# A minibinder on the small subunit of nitrite reductase

The starting design was a 94-residue minibinder that lay across the strands and loops of its target, the small subunit of a bacterial NAD(P)H nitrite reductase. All structures and changes in binding described here were computed, not measured.

Target sequence: MSDSNKNWVPVCDAVELQPMLGVRALLENEQVAIFRVQDQLYALNAIDPFSNAAVLSRGIVGSLKDQIVVASPLYKQHFNLATGVCLEDDTVSVKTYAVREEGGKIQLATN

Starting design: SLNKRFSAAEDKELDLKLMRLAAKRVAETDNPEDQAEALASYIAAFLRVNGYPRAGAVSLPKDKYKLIVGDKVYILPKSLKAVEKMYDKFVKNN

Predicted structure:
């Protein structure tokens, strides 16, 4: 589905998003962790599926197996920022969201 | 259920929770690399609660944990004694 068919909603000012340090936003009933790494935007559900706690916005961004990942601050699991797939258990993943920067705002798609 | 950025107060509540959970993880793990990661999470949350709300930890490039505090970057020490010295310097210089 192209960007023109998505329902984009602003969730924060772009200046709030420091390189590599995540922020937490609410999209309807979902908590979303948003990152800027190497000038690319990524958005994942904030819930760490291994602890069921919304902590991934405070995760440690790093690199493993040539992938850009976020490490859960509670457990040793790492999630690929682009795909949401857990590196330690590829049967587990975190929902990803379409994300863009437009007009000085970070926007998430609801569909 | 509005589309919004979480407030500073809500982020502080998260960081207080993370301090407790990260401290528990440091105490419970027997893996030095896992301890280093948990300690990085603890230190970052502690600073965010204690006057540095934009502090955070990263591990790029890999093999080292770095603490970002404003425009400064610190290599995180692997010993509690070295962490204590680093904190004392932050207090003295701020």
């Amino acid at each position: 589905m192209s960007d023109s068919n998505k329902n984009w909603v602003p969730v924060c000012d772009a200046v709030e998003l420091q390189p590599m340090l995540g922020v937490r936003a609410l999209l309807e009933n979902e908590q979303v962790a948003i990152f800027r790494v190497q000038d690319q935007l990524y958005a994942l559900n904030a819930i760490d599926p291994f602890s069921n706690a919304a902590v991934l916005s405070r995760g440690i961004v790093g690199s493993l197996k040539d992938q850009i990942v976020v490490a859960s601050p509670l457990y040793k699991q790492h999630f690929n920022l682009a795909t949401g797939v857990c590196l330690e258990d590829d049967t587990v993943s975190v929902k990803t969201y379409a994300v863009r920067e437009e007009g000085g705002k970070i926007q998430l798609a609801t569909n | 259920s509005l589309n919004k950025r979480f407030s500073a107060a809500e982020d502080k509540e998260l960081d207080l929770k993370l301090m407790r959970l990260a401290a528990k993880r440091v105490a419970e793990t027997d893996n030095p690399e896992d301890q280093a990661e948990a300690l990085a999470s603890y230190i970052a949350a502690f600073l965010r609660v204690n006057g540095y709300p934009r502090a955070g930890a990263v591990s790029l490039p890999k093999d080292k944990y770095k603490l970002i505090v404003g425009d400064k970057v610190y290599i995180l020490p692997k010993s509690l004694k070295a962490v204590e010295k680093m904190y004392d310097k932050f207090v003295k210089n701020n």

The binder's first strand paired with the target backbone, and its Arg5 formed a salt bridge with target Glu16. On its first helix, Asp11 and Asp15 met target Arg24 and Arg58, while Leu18 and Leu21 covered the target loop around Leu74. The second helix approached target Pro73, and the stretch beyond ran past target Gln18, Met20 and Val61.

## The second helix and the loops beyond it

The first variant, carrying R48K, L60F and K62R, was predicted to match the starting design in binding. Binder Lys48 kept a positive charge beside target Arg58, and position 62 still only grazed target Ser63. Binder Phe60 retained the leucine's packing against target Met20, Gly62 and Ser63, trading Val61 for Gln38. The chemistry changed little, and the start remained the running best.

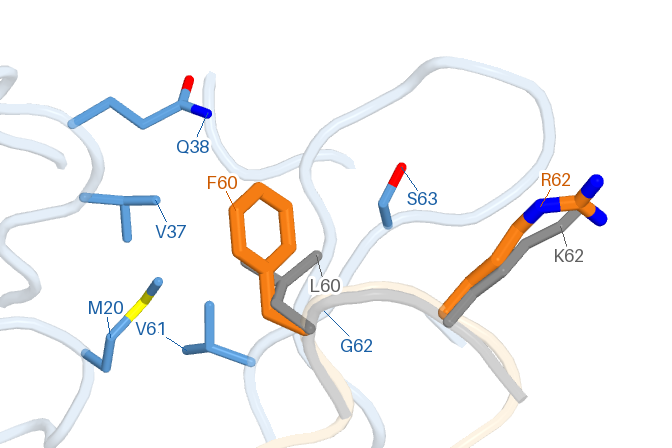
L60F and K62R near target Met20, Gln38 and Ser63, with old side chains gray, new ones orange and target residues blue. Here and below, any dashes link polar atoms that lie close in one sampled model; the description keeps to bonds found in a majority of the models.

The S41R variant was modelled as binding more tightly and became the running best. Binder Ser41 had simply rested against target Pro73. The arginine kept that contact, reached target Ile60 and hydrogen-bonded to the Pro73 backbone. Giving that carbonyl a donor at position 41 may have helped, although contacts were lost elsewhere, including that of binder Leu18 with target Leu74.

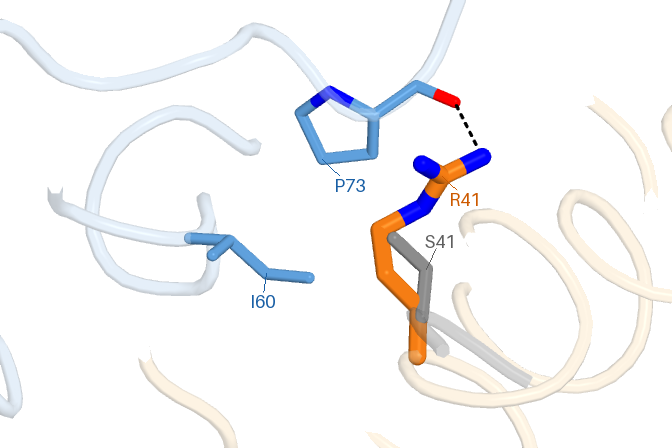
S41R beside target Ile60 and Pro73.

For E37H, the computed effect on binding was unfavorable. Binder Glu37 had only brushed target Ile60 and Ala71, whereas the histidine lay against target Lys76. Removing a negative charge near a lysine may have cost more than the packing returned. Binder Ile68 also lost its contact with target Leu21.

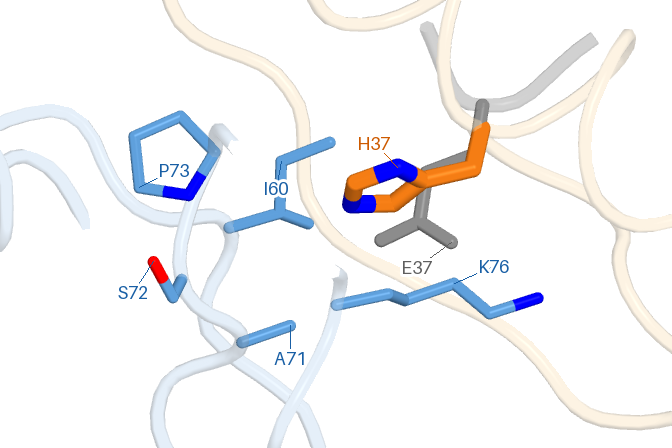
E37H with target Ile60, Ala71 and Lys76.

Together, D15Q, R54H and I68V were expected to weaken the complex greatly. Binder Gln15 touched target Arg58 without the aspartate's salt bridge. His54 stayed against target Gln18 but lacked the arginine's hydrogen bonds to it and to the Val15 backbone, and the shorter Val68 no longer reached target Leu21. Each mutation gave something up, so this variant could not apportion the damage.

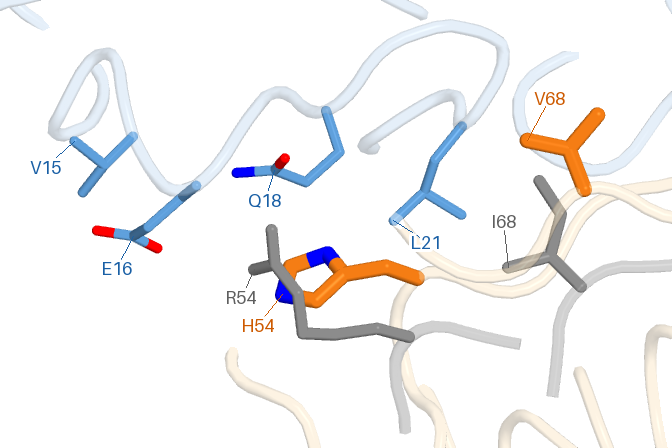
R54H and I68V with target Val15, Gln18 and Leu21.

## The charged contacts

After R5L, R54N and S59N, the binder was predicted to bind far more loosely than the running best. Binder Leu5 still packed against target Cys12, Glu16 and Val23, but the salt bridge to Glu16 was gone, as were hydrogen bonds to the Val11 and Arg24 backbones. Binder Asn54 kept only packing with target Gln18, while Asn59 held its backbone bond to target Val61 and added contact with Ile60. The arginines' lost polar contacts were a plausible cause, though neither mutation was isolated.

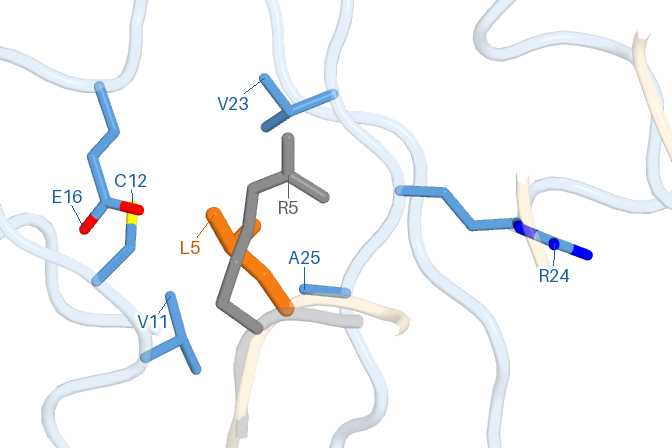
R5L among target Val11, Cys12, Glu16, Val23 and Arg24.

Carrying D15Q alone, the binder fell far short of the running best in predicted binding. Its salt bridge to target Arg58 dwindled to a glancing touch, and binder Leu14 came away from the same arginine. Glutamine can hydrogen-bond but has no charge, which suggested that Arg58 needed a carboxylate partner here. This mutation could by itself have accounted for the poor showing of the earlier variant containing it.

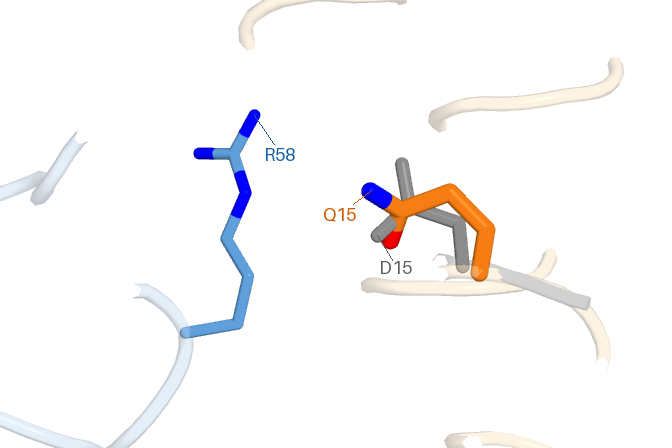
D15Q beside target Arg58.

## Around target Ile60

The A40L variant was modelled as binding about as tightly as the running best. Binder Ala40 had made no consistent contact, and leucine reached just far enough to graze target Ile60, presumably burying little extra surface. It was not kept at this point.

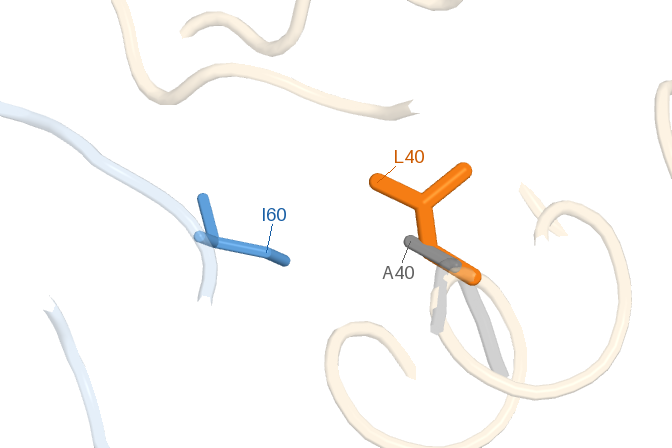
A40L beside target Ile60.

The prediction for L14Y, E37W and S59W was strongly unfavorable. Binder Tyr14 lay against target Ala54 and Val55, leaving Arg24 and Arg58, which the leucine had contacted. Trp37 went from the glutamate's faint contacts to packing against target Pro73 and Lys76, and Trp59 kept its backbone bond while spreading over target Gly62, Leu64, Val69 and His78. Meanwhile the binder's first strand lost contacts with target Arg24 and Leu26. The bulky rings may have disturbed the overall seating despite their added contacts.

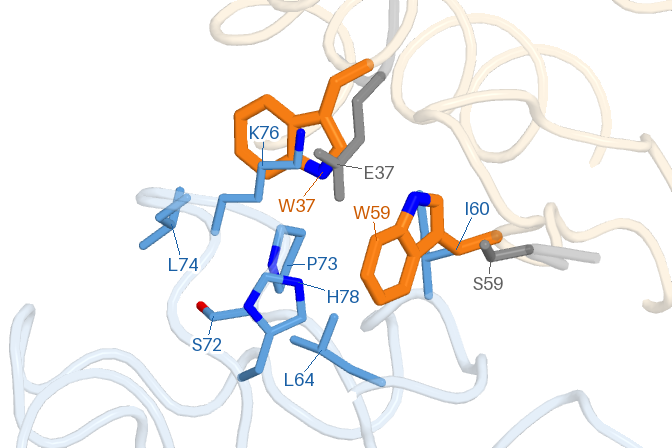
S59W and E37W with target Leu64, Pro73, Lys76 and His78.

## The N-terminal strand and its neighbors

N3Y was expected to leave the strength of the complex unchanged. Binder Asn3 had touched target Val9 and hydrogen-bonded to the Glu28 backbone. Tyrosine kept the Val9 contact, made its own hydrogen bond to Glu28 and extended to target Leu27 and Thr110. The contacts did not explain why the larger footprint brought no gain.

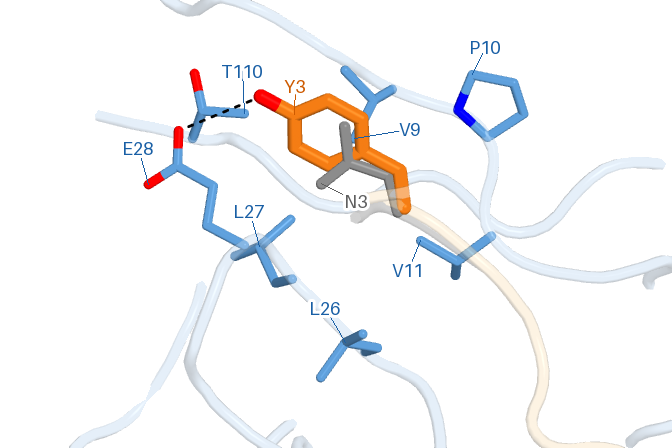
N3Y with target Val9, Leu27, Glu28 and Thr110.

After F6Y, A40L and L76F, predicted binding stayed much as before. Binder Tyr6 reproduced the phenylalanine's backbone bond to target Arg24 and its packing against Arg24, Ala25, Leu26 and Gln31. Leu40 again skimmed target Ile60, and binder position 76 had no lasting contact with either side chain. The S41R design remained the running best.

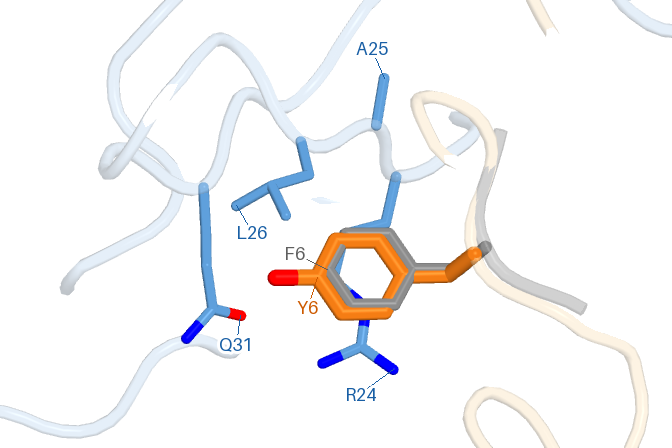
F6Y with target Arg24, Ala25, Leu26 and Gln31.

With L2I, D11N and S59N, the binder greatly underperformed the running best in computed binding. Binder Ile2 still touched target Glu28 but lost the leucine's backbone bond to it, and Asn11 reduced the salt bridge with target Arg24 to a hydrogen bond. Asn59 again added packing against target Ile60. Binder Arg5 also lost its bonds to the target backbone, suggesting that the N-terminal region had loosened, though no single mutation could be blamed.

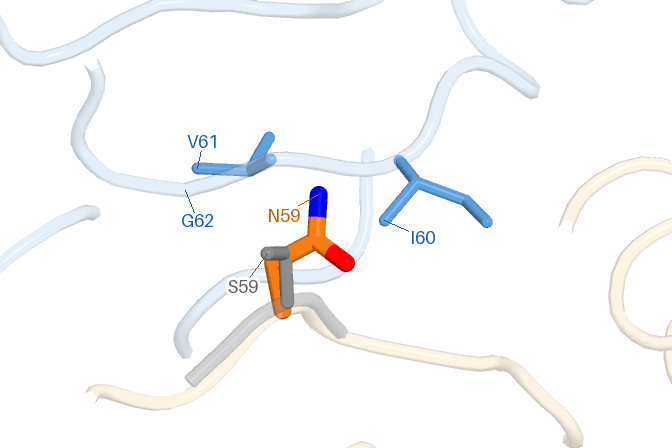
S59N beside target Ile60, Val61 and Gly62.

## The target loops at Leu64 and Leu74

The S59R variant had about the same predicted affinity as the running best. Like the serine, binder Arg59 made a backbone hydrogen bond with target Val61, and it added contact with target Leu64. The useful interaction here probably belonged to the main chain, which either residue could supply.

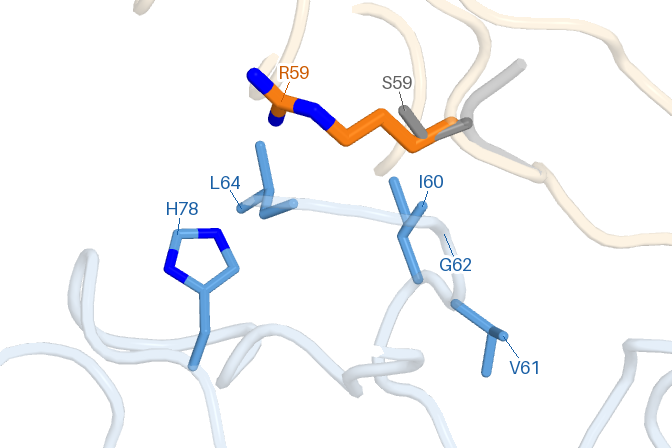
S59R with target Val61, Leu64 and His78.

The computed effect of L21W on binding was neutral. Binder Leu21 had packed against target Leu74, and tryptophan kept that contact while reaching target Ala53 and Val55. This nonpolar patch apparently had room for a large ring but was served as well by leucine, which stayed.

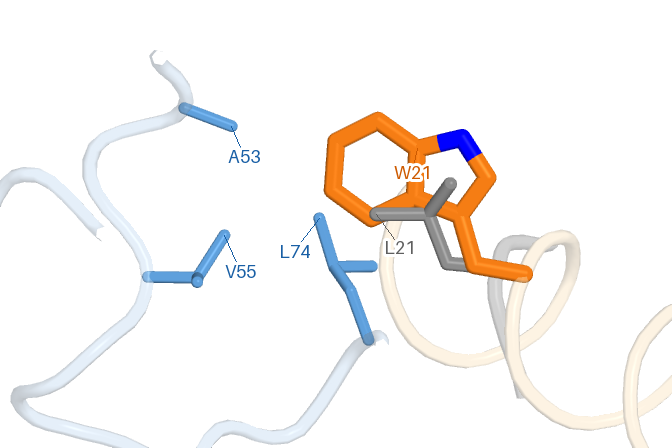
L21W with target Ala53, Val55 and Leu74.

## The backbone pairings

L2R was expected to weaken the complex relative to the running best. Binder Arg2 remained against target Glu28 but formed no salt bridge, and the leucine's backbone hydrogen bond disappeared. Isoleucine had lost the same bond, so leucine may have been better at holding the chain end in place. Farther off, binder Arg54 lost its bond to the target Val15 backbone.

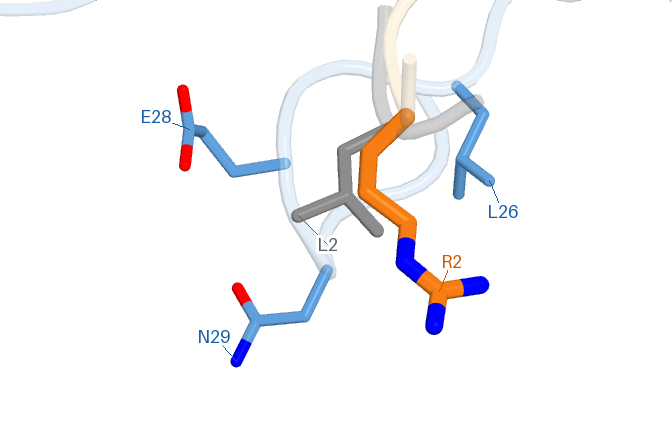
L2R with target Leu26, Glu28 and Asn29.

After F6Y, R54H and S59A, modelled binding was far looser. Binder Tyr6 again preserved the phenylalanine's contacts, but His54 left target Val15 and Gln18 for Leu21, and Ala59 lost the backbone bond to target Val61, merely brushing His78. The salt bridge from binder Asp11 to target Arg24 also broke. Because F6Y had been tolerated in another combination, suspicion fell on the other two mutations.

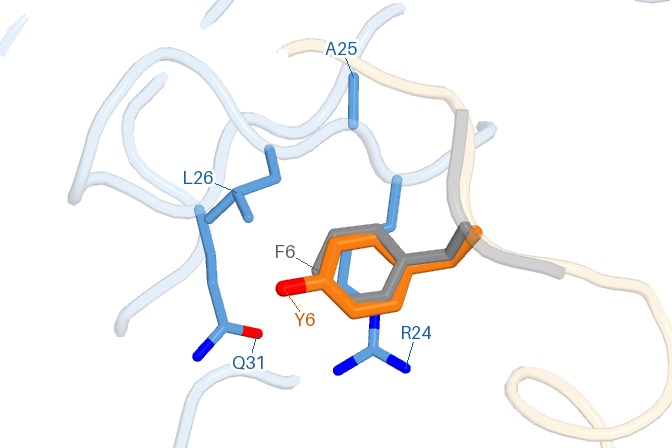
F6Y beside target residues Arg24 to Leu26 and Gln31.

The binder carrying N3I was predicted to bind on a par with the running best. Isoleucine gave up the asparagine's hydrogen bond to the target Glu28 backbone and packed against Val11 and Leu27 as well as Val9. Binder Arg5, however, lost its backbone bond to target Val11 and some packing, so gains and losses may have cancelled.

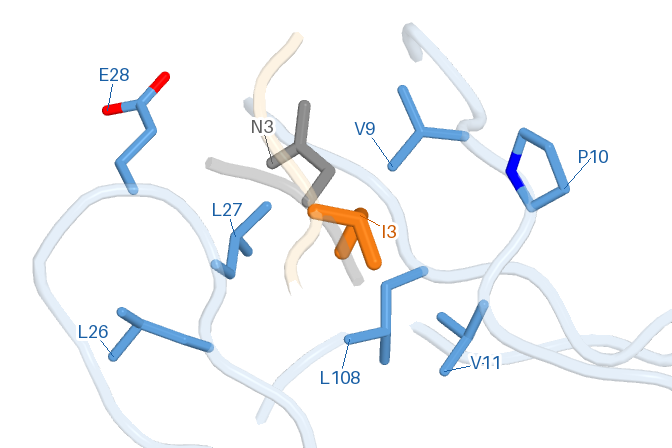
N3I with target Val9, Val11, Leu27 and Glu28.

## The second helix against target Pro73

The variant combining E33D, A40L and R41S was predicted to bind more tightly than the running best, and replaced it. Binder position 33 made no stable contact before or after, and Leu40 only grazed target Ile60. The restored Ser41 lost the arginine's reach to Ile60 but packed against target Pro73 and, unlike in the start, hydrogen-bonded to its backbone. Elsewhere, binder Glu37 settled against target Ile60, and binder Leu18 and Arg25 gained contacts with target Leu74, though some packing at target Val55 and Ile60 was lost.

Since A40L alone had been neutral and arginine had earlier beaten serine, the effect seemed to depend on context. A small reseating of the helices was one possibility, but no single mutation could take the credit.

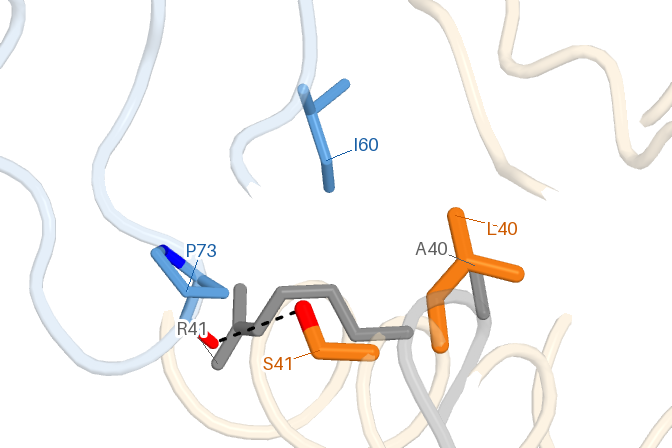
R41S and A40L beside target Ile60 and Pro73.

## The interface as a whole

That last variant was the best overall, with predicted binding far better than the start's. With position 41 back to serine, it differed from the start only by E33D and A40L, whose own contacts did not explain so large a gain.

Final design: SLNKRFSAAEDKELDLKLMRLAAKRVAETDNPDDQAEALLSYIAAFLRVNGYPRAGAVSLPKDKYKLIVGDKVYILPKSLKAVEKMYDKFVKNN

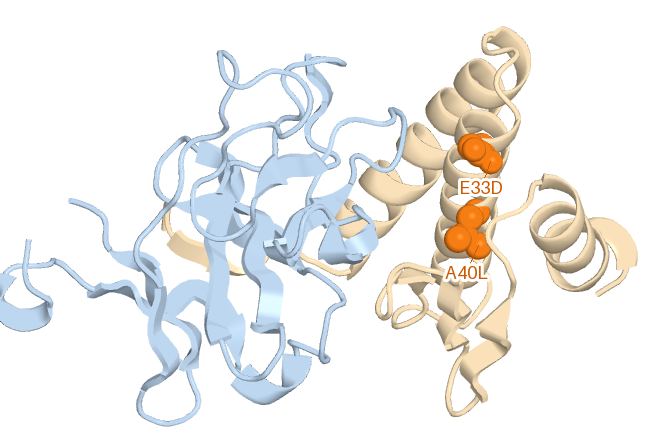
The final complex, with the target pale blue, the binder pale orange and the side chains changed by E33D and A40L as orange spheres.

The predictions favored a binder that answered the target's charges. The clearest case was binder Asp15 opposite target Arg58. Asp11 against target Arg24, Arg5 against target Glu16, and Arg54 hydrogen-bonding to target Val15 and Gln18 also looked worth keeping, although that evidence came from combined mutations. The favored designs kept backbone pairing along binder residues 2 to 6 and at 59, with leucine at 2 and an aromatic ring at 6. They placed leucines at 14, 18 and 21 along the first helix, and at 41 a hydrogen-bond donor, serine or arginine, positioned to reach the target Pro73 backbone.

Extra bulk at binder positions 3, 21, 40 or 59 brought no predicted gain on its own. The changes to avoid were neutralizing Asp15, putting histidine at 37 or arginine at 2, and making combinations that stripped polar contacts or crowded several large rings into the interface.